Antibody Fv variants against an HTH cro/C1-type domain-containing protein from Enterobacterales

Target: MKGIPHAKVRAKLLSDPLSLLAYEEAHREAELALMLQNIREKAGITRTEIALRMGVTPPVVTRIEQNVIKASIHTLERYASACGSKLDIRAIDL

Starting Fv, with the heavy chain (HC) and light chain (LC) each numbered sequentially: VH: QVQLQESGPGLVKPSETLSLTCTVSGSSLSSLDVHWVRQPPGKGLEGLGVIYNSGNTYYNSALMSRVTISKDNSKSQVSLKMSSLTAADTAVYYCARERVRRGMDVWGQGTTVTVSS VL: DIQMTQSPSSLSASLGDRVTISCSASQGIRNRLNWYQQKPDGTVKLLIYYASNLQSGVPSRFSGSGSGTDYTLTISSLQPEDIATYYCQQRYDLPLTFGGGTKLEIK

Co-folded model of the target and the binder:
Amino acid sequence: MKGIPHAKVRAKLLSDPLSLLAYEEAHREAELALMLQNIREKAGITRTEIALRMGVTPPVVTRIEQNVIKASIHTLERYASACGSKLDIRAIDL
Amino acid sequence: QVQLQESGPGLVKPSETLSLTCTVSGSSLSSLDVHWVRQPPGKGLEGLGVIYNSGNTYYNSALMSRVTISKDNSKSQVSLKMSSLTAADTAVYYCARERVRRGMDVWGQGTTVTVSS
Amino acid sequence: DIQMTQSPSSLSASLGDRVTISCSASQGIRNRLNWYQQKPDGTVKLLIYYASNLQSGVPSRFSGSGSGTDYTLTISSLQPEDIATYYCQQRYDLPLTFGGGTKLEIK
């Protein structure tokens, strides 16, 4: 998990819309990647075995993990299922 | 509750092909991972391979040239075929369901196979 | 392949004894270690998964411990129905491999 930037650096990011967008995208990607890593670690199985369960090859599993924000919800559900988990996706009111 | 039952011939001849069936009840086979495990007389347990819910398989490397595992979801059956039998293939053969995070938590009773002329 | 070594290969103990069985892996397996009980009639049951988690329906006198390469199954007070052969199994990498077994008898 990436650390939260120092308050001065954070203030600068908030003042620049393009920098803020990039920061938020990187943060979301890191959280999703950590989620996949955690459910794989809990399952106690290798990427090779995840691939066998998903009906794909190990390079495909690696590509999903390395580019998680671009994976479809369906793909992420299949990954979670292969690890013995289910996704719980919620919308939160602002 | 899930139950597994092995069936097949008890006596087979050397050089022939063994065919065993594991019948699954109490759950859809399409949601299960099923292993085949054998135990030669007086020896320990040896994994032969697994068929996943996806239909993909993984085989023990020492046996992979001789072993095929397949399934028929509509009949709730998992099959083991092993070619080129020798006396060393004499064993009790088990099928077992594995759940991710839980190990092989349901086993069949086992079926004895003797390879002899 | 990951080799699993159990010791002792056989063991005799008295009713009520504390029994320990050891299992060693040829490399670290990060607690991906299961224990199975095989009764004399050939029936096999899962006892422990992930090194220390007790399977549903297994008596609390059974426990598992260990880390890295070294794992232990303990029976805190031996009962007559515990006559069996016990197997460890690594679940870290394919192929899944079993230890050689420990046959437990009661004096």
């Amino acid at each position: 998990m990436k650390g939260i930037p120092h308050a001065k650096v954070r203030a600068k990011l908030l003042s620049d819309p393009l920098s803020l967008l990039a920061y938020e995208e990187a943060h979301r990607e890191a959280e999703l990647a950590l989620m996949l890593q955690n459910i794989r670690e809990k399952a106690g199985i290798t990427r090779t075995e995840i691939a066998l369960r998903m009906g794909v090859t190990p390079p495909v599993v690696t590509r999903i993990e390395q580019n998680v924000i671009k994976a479809s919800i369906h793909t992420l559900e299949r990954y979670a299922s292969a690890c013995g988990s289910k996704l719980d996706i919620r919308a939160i009111d602002l | 509750q899930v139950q597994l039952q092995e069936s097949g011939p008890g006596l087979v001849k050397p050089s022939e092909t063994l065919s065993l069936t594991c019948t699954v009840s109490g759950s859809s086979l399409s949601s299960l991972d099923v292993h085949w495990v054998r135990q030669p007389p007086g020896k320990g347990l040896e994994g032969l391979g697994v068929i996943y819910n996806s239909g993909n398989t993984y085989y023990n490397s020492a046996l992979m040239s001789r072993v095929t595992i397949s399934k028929d979801n509509s009949k709730s059956q998992v099959s083991l075929k092993m070619s080129s039998l020798t006396a060393a293939d004499t064993a009790v053969y088990y099928c077992a369901r594995e759940r991710v995070r839980r190990g092989m938590d349901v086993w069949g009773q086992g079926t004895t196979v003797t390879v002899s002329s | 392949d990951i080799q699993m070594t159990q010791s002792p290969s056989s063991l005799s103990a008295s009713l009520g004894d504390r029994v320990t069985i050891s299992c060693s892996a040829s490399q670290g397996i990060r607690n991906r270690l299961n224990w199975y009980q095989q009764k004399p009639d050939g029936t096999v049951k899962l006892l422990i998964y992930y090194a220390s988690n007790l399977q549903s329906g297994v008596p609390s006198r059974f426990s598992g411990s260990g880390s890295g390469t070294d794992y232990t199954l303990t029976i805190s007070s031996l009962q007559p129905e515990d006559i069996a052969t016990y197997y460890c199994q690594q679940r870290y990498d394919l192929p899944l491999t079993f230890g050689g077994g420990t046959k437990l008898e009661i004096k």

All structures and outcomes here are computed predictions, untested by experiment.

The first mutant, HC V34I + HC R101I, is expected to enhance affinity and becomes the best design so far. In CDR-H3, R101 lies against target K42 and A43, while I101 touches only A43. Removing a positive charge beside a lysine may help, and HC E98 also gains a salt bridge to target R53. Position 34 makes no steady contact either way, but its contribution cannot be separated out.

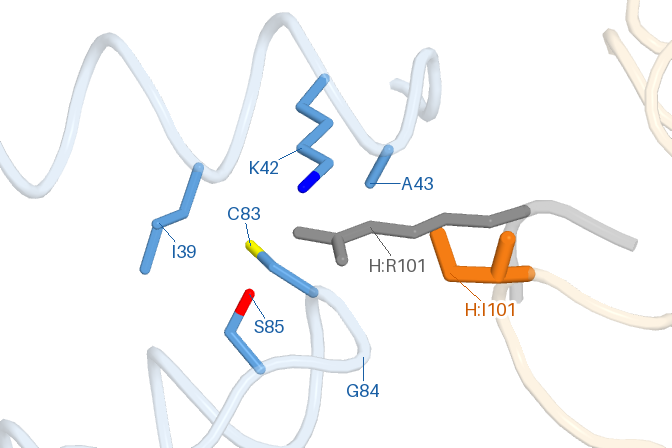
HC R101I near target K42, A43 and C83, with the old side chain gray, the new one orange and target residues blue. In every panel, a dashed line is a polar contact in that particular model; the text goes by what most predictions agree on, which may be fewer bonds.

With LC R91M, computed binding goes down. Methionine removes a positive charge from near target R53 but only grazes target G44. The arginine can pair with target E49, as it does in the starting design, so its charge may be worth more than the repulsion costs.

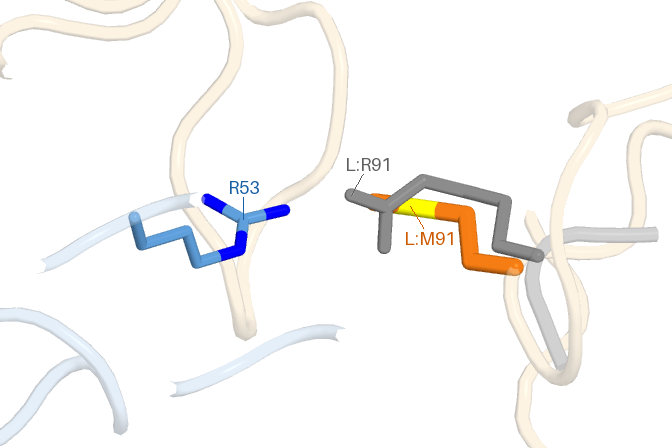
LC R91M with target R53.

HC S54R + HC E98D + LC R32G is predicted to destabilize the complex. HC R54 trades serine's hydrogen bond to the target L52 backbone for one to M54, bringing its charge close to target R78. HC D98 keeps the salt bridge to target R53. LC G32 gives up arginine's hydrogen bond to the target A43 backbone and its packing against G44. The new repulsion and the missing arginine are both plausible causes.

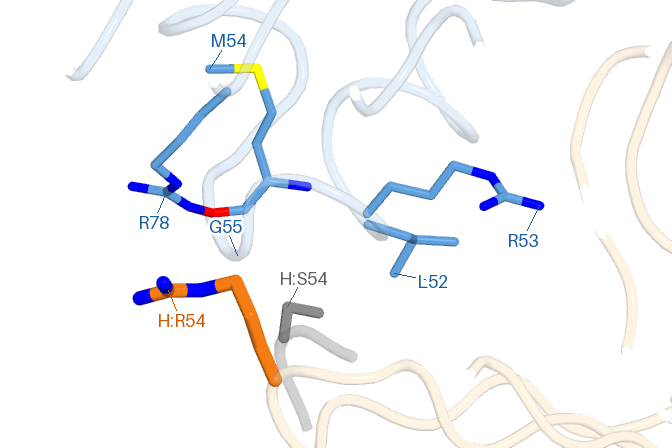
HC S54R with target L52, R53, M54, G55 and R78.

LC Y92P is expected to help and is carried forward. Tyrosine only brushes the target loop at G44 and T46, and proline is similarly light, adding I45. Elsewhere, HC Y52 regains a hydrogen bond and packing with target E49, and HC V100 shifts from target G84 toward A43. Proline may act indirectly, by shaping CDR-L3.

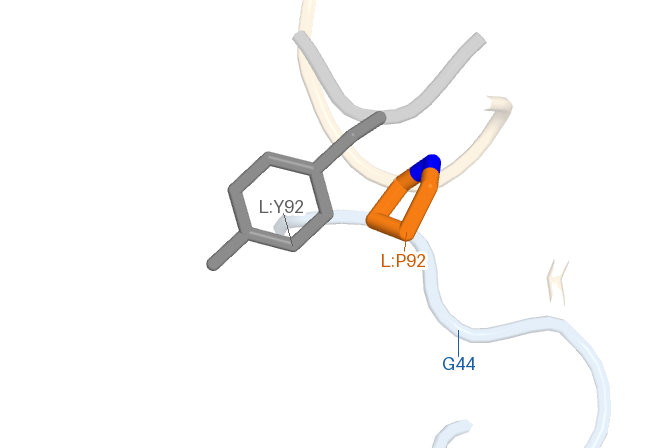
LC Y92P beside target G44.

LC Y50W is predicted to reduce affinity sharply. This CDR-L2 tyrosine rests against target K42 and hydrogen bonds to its backbone. Tryptophan keeps the packing but loses the bond, and HC I101 leaves target A43. The site probably suits a hydroxyl better than a larger ring.

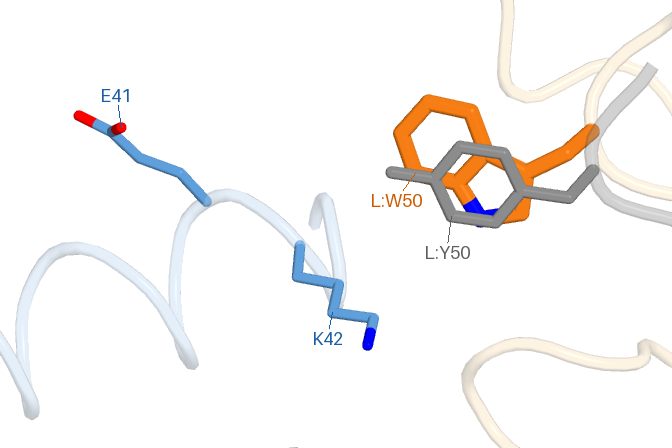
LC Y50W with target E41 and K42.

Computed binding falls steeply for LC N31G + LC P95M. Neither position touches the target steadily, before or after, and the loss of HC Y58 packing on target L52 hardly explains so large a drop. Adding a glycine and removing a proline could loosen CDR-L1 and CDR-L3.

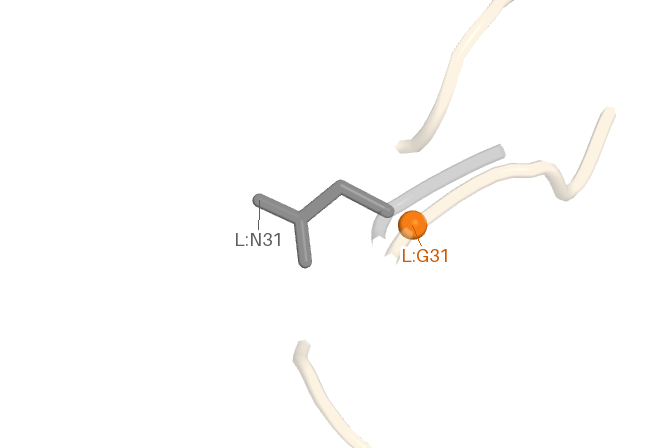
LC N31G, with no target residue close enough to draw.

HC R102S is expected to hurt. Neither side chain has a steady target contact, although HC E98 now lies close to the like-charged target E49. The arginine may help organize CDR-H3, but the contacts leave the cause unclear.

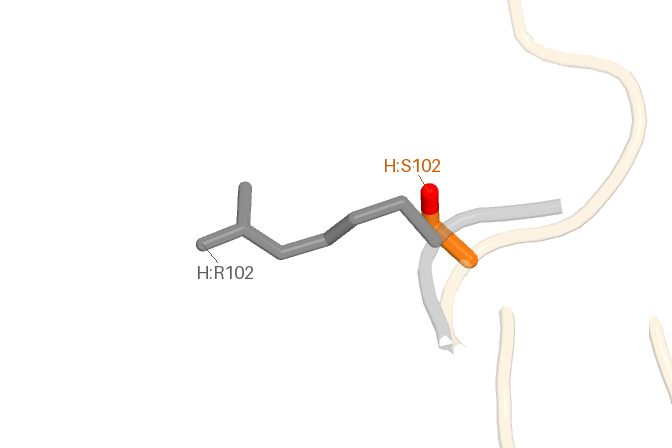
HC R102S, which has no target residue near enough to show.

HC D33W + HC N53D + LC P92L is predicted to destabilize the complex severely. No reliable pose emerges, so the new contacts are unknown. The mutant removes the salt bridge from HC D33 to target R53, changes an asparagine that grazes R53, and replaces the CDR-L3 proline. Putting a bulky ring in place of the acid is a likely problem, though any of these mutations could contribute.

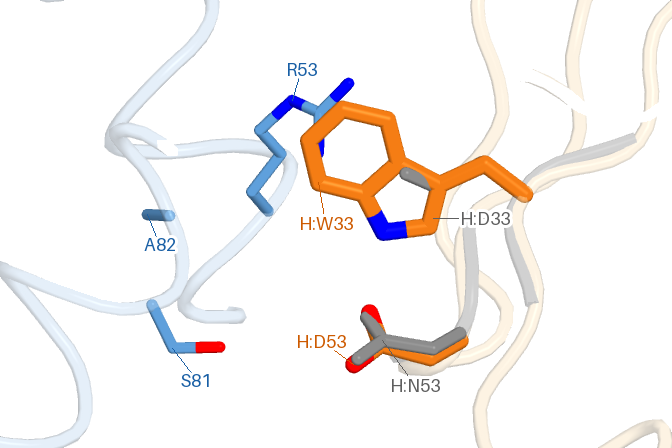
HC D33W and HC N53D near target R53, S81 and A82, with the mutant laid onto the earlier design's pose.

For HC Y58L + LC Y50W + LC L96K, computed binding goes far down. HC L58 scarcely reaches target L52, where tyrosine packs. LC W50 moves to target A43 and G44, again without the hydrogen bond to K42. LC K96 forms a salt bridge to target E49 where leucine has no steady contact, but E49 loses its bonds to HC Y52 and LC R91.

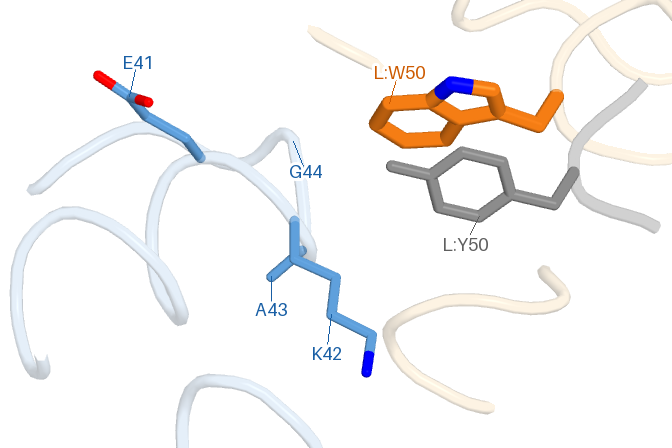
LC Y50W with target E41, K42, A43 and G44.

HC Y58L + LC L96K is also expected to reduce affinity, though less severely, which again counts against LC W50. LC K96 pairs with target E49 while sitting near the positive R53, and HC L58 has no steady contact. LC R32 and Y50 also lose their hydrogen bonds to the target backbone. The new salt bridge apparently cannot offset these losses.

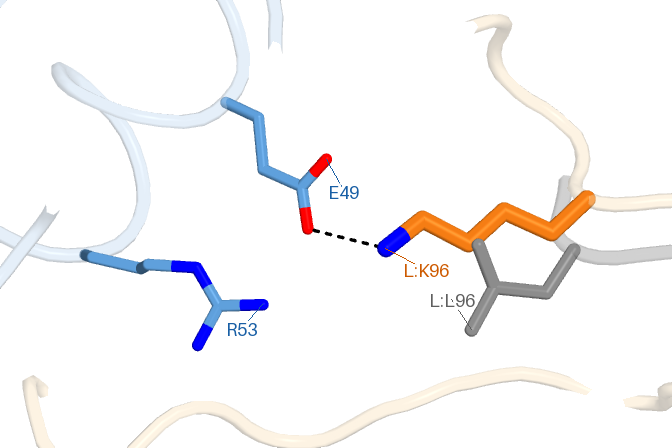
LC L96K with target E49 and R53.

HC D33W + HC V100M is expected to hurt greatly, and the complex cannot be modelled with confidence. Once more, target R53 loses its partner D33. V100 nestles among target A43, I45, R53 and C83, where a longer methionine may not fit. Both mutants containing W33 lack a reliable pose, which casts suspicion on it without isolating it.

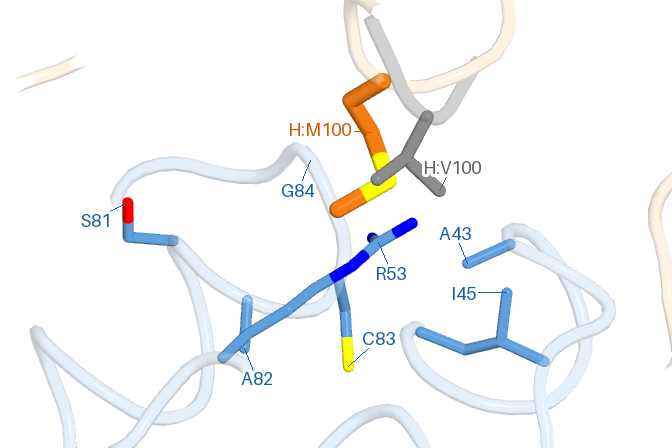
HC V100M among target A43, I45, R53, C83 and G84.

HC Y52N brings a large drop in computed binding and leaves the pose uncertain. This CDR-H2 tyrosine lies across target E49, L52 and R53 on one helix and hydrogen bonds to E49. Asparagine is polar too, but is probably too small to cover that surface.

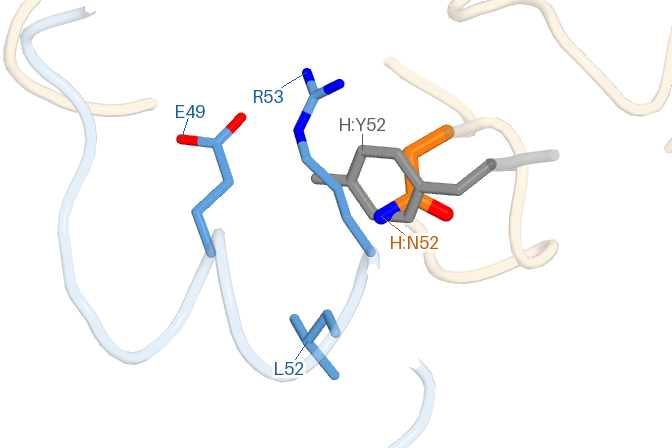
HC Y52N with target E49, L52 and R53.

HC N53S + HC N56L + LC L96K is predicted to stabilize the complex and becomes the best design so far. HC S53, like asparagine, just brushes target R53. HC L56 gives up a hydrogen bond to the target L52 backbone but packs against both L52 and G55, a nonpolar patch that plausibly suits leucine. LC K96 pairs with target E49 despite the nearby R53, while HC Y52 loses its E49 contacts. K96 is therefore compatible with a gain, here with HC Y58 intact, but no single mutation can be credited.

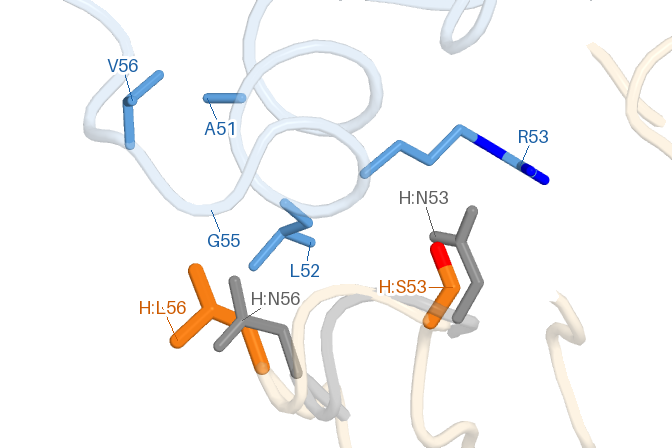
HC N56L and HC N53S with target A51, L52, R53, G55 and V56.

HC S54E is expected to reduce affinity greatly, with no dependable pose. Serine hydrogen bonds to the target L52 backbone near the end of the helix. Glutamate cannot donate that bond and may be repelled by the carbonyl oxygens there. Together with the earlier arginine mutant, this suggests a need for something small and neutral.

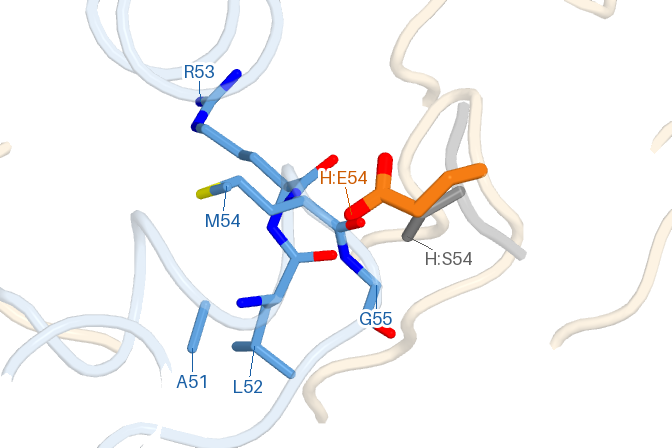
HC S54E near target L52, R53, M54 and G55, with the mutant laid onto the earlier design's pose.

With HC Y52D, computed binding drops sharply and the pose is again unresolved. Tyrosine at this stage packs against target L52 and R53 without bonding to E49. Aspartate and asparagine both lack the ring, so its packing is probably what matters.

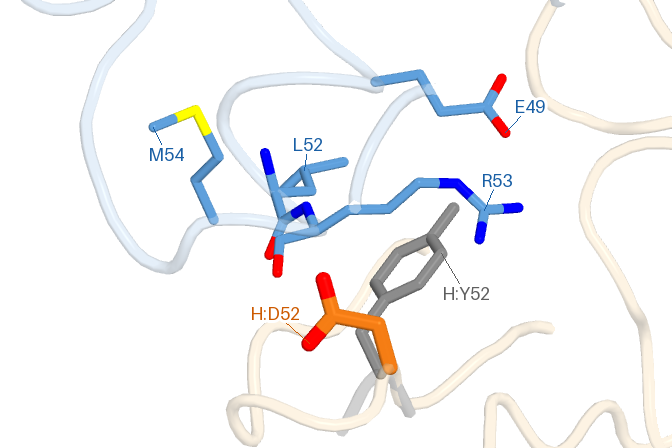
HC Y52D near target E49, L52, R53 and M54, with the mutant laid onto the earlier design's pose.

The best design overall carries HC V34I + HC N53S + HC N56L + HC R101I + LC Y92P + LC L96K. It is predicted to bind far better than the starting design, with moderate confidence in the modelled interface.

Final Fv: VH: QVQLQESGPGLVKPSETLSLTCTVSGSSLSSLDIHWVRQPPGKGLEGLGVIYSSGLTYYNSALMSRVTISKDNSKSQVSLKMSSLTAADTAVYYCARERVIRGMDVWGQGTTVTVSS VL: DIQMTQSPSSLSASLGDRVTISCSASQGIRNRLNWYQQKPDGTVKLLIYYASNLQSGVPSRFSGSGSGTDYTLTISSLQPEDIATYYCQQRPDLPKTFGGGTKLEIK

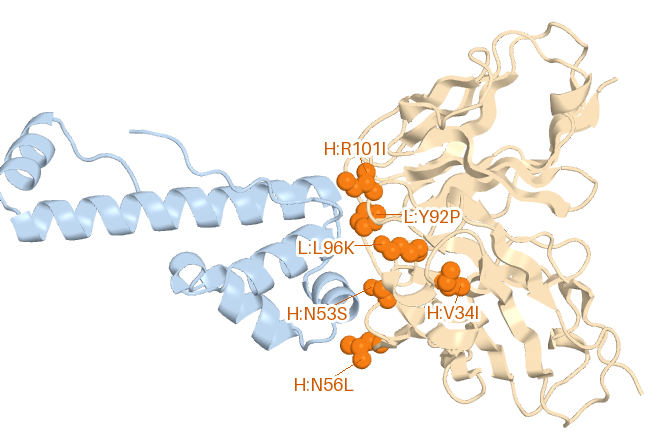
The final complex, with the target pale blue, the binder pale orange and side chains that differ from the start as orange spheres.

The predictions favor a binder that meets the target's E49 to R53 helix with both charge and packing. Target R53 takes the acids HC D33 and E98, while E49 takes a base, LC K96, with LC L94 alongside. Target L52 is covered by HC Y52, L56 and Y58, and its backbone accepts a hydrogen bond from the small HC S54. The ring at HC 52 has the clearest support.

Along target E41 to I45, the favored design offers LC R30 and R32 to E41, LC R91 to the A43 backbone, and the uncharged HC I101 to K42. The compact HC V100 sits against target I45, R53, C83 and G84. Proline is preferred to tyrosine at LC 92.

The predictions argue against small polar residues at HC 52, glutamate at HC 54, tryptophan at LC 50 and methionine at LC 91. Tryptophan at HC 33, arginine at HC 54 and leucine at HC 58 are also suspect, though seen only in combinations. A lack of direct contact does not make a position free to change: the predictions favor keeping HC R102, as well as LC N31 and P95 as a pair.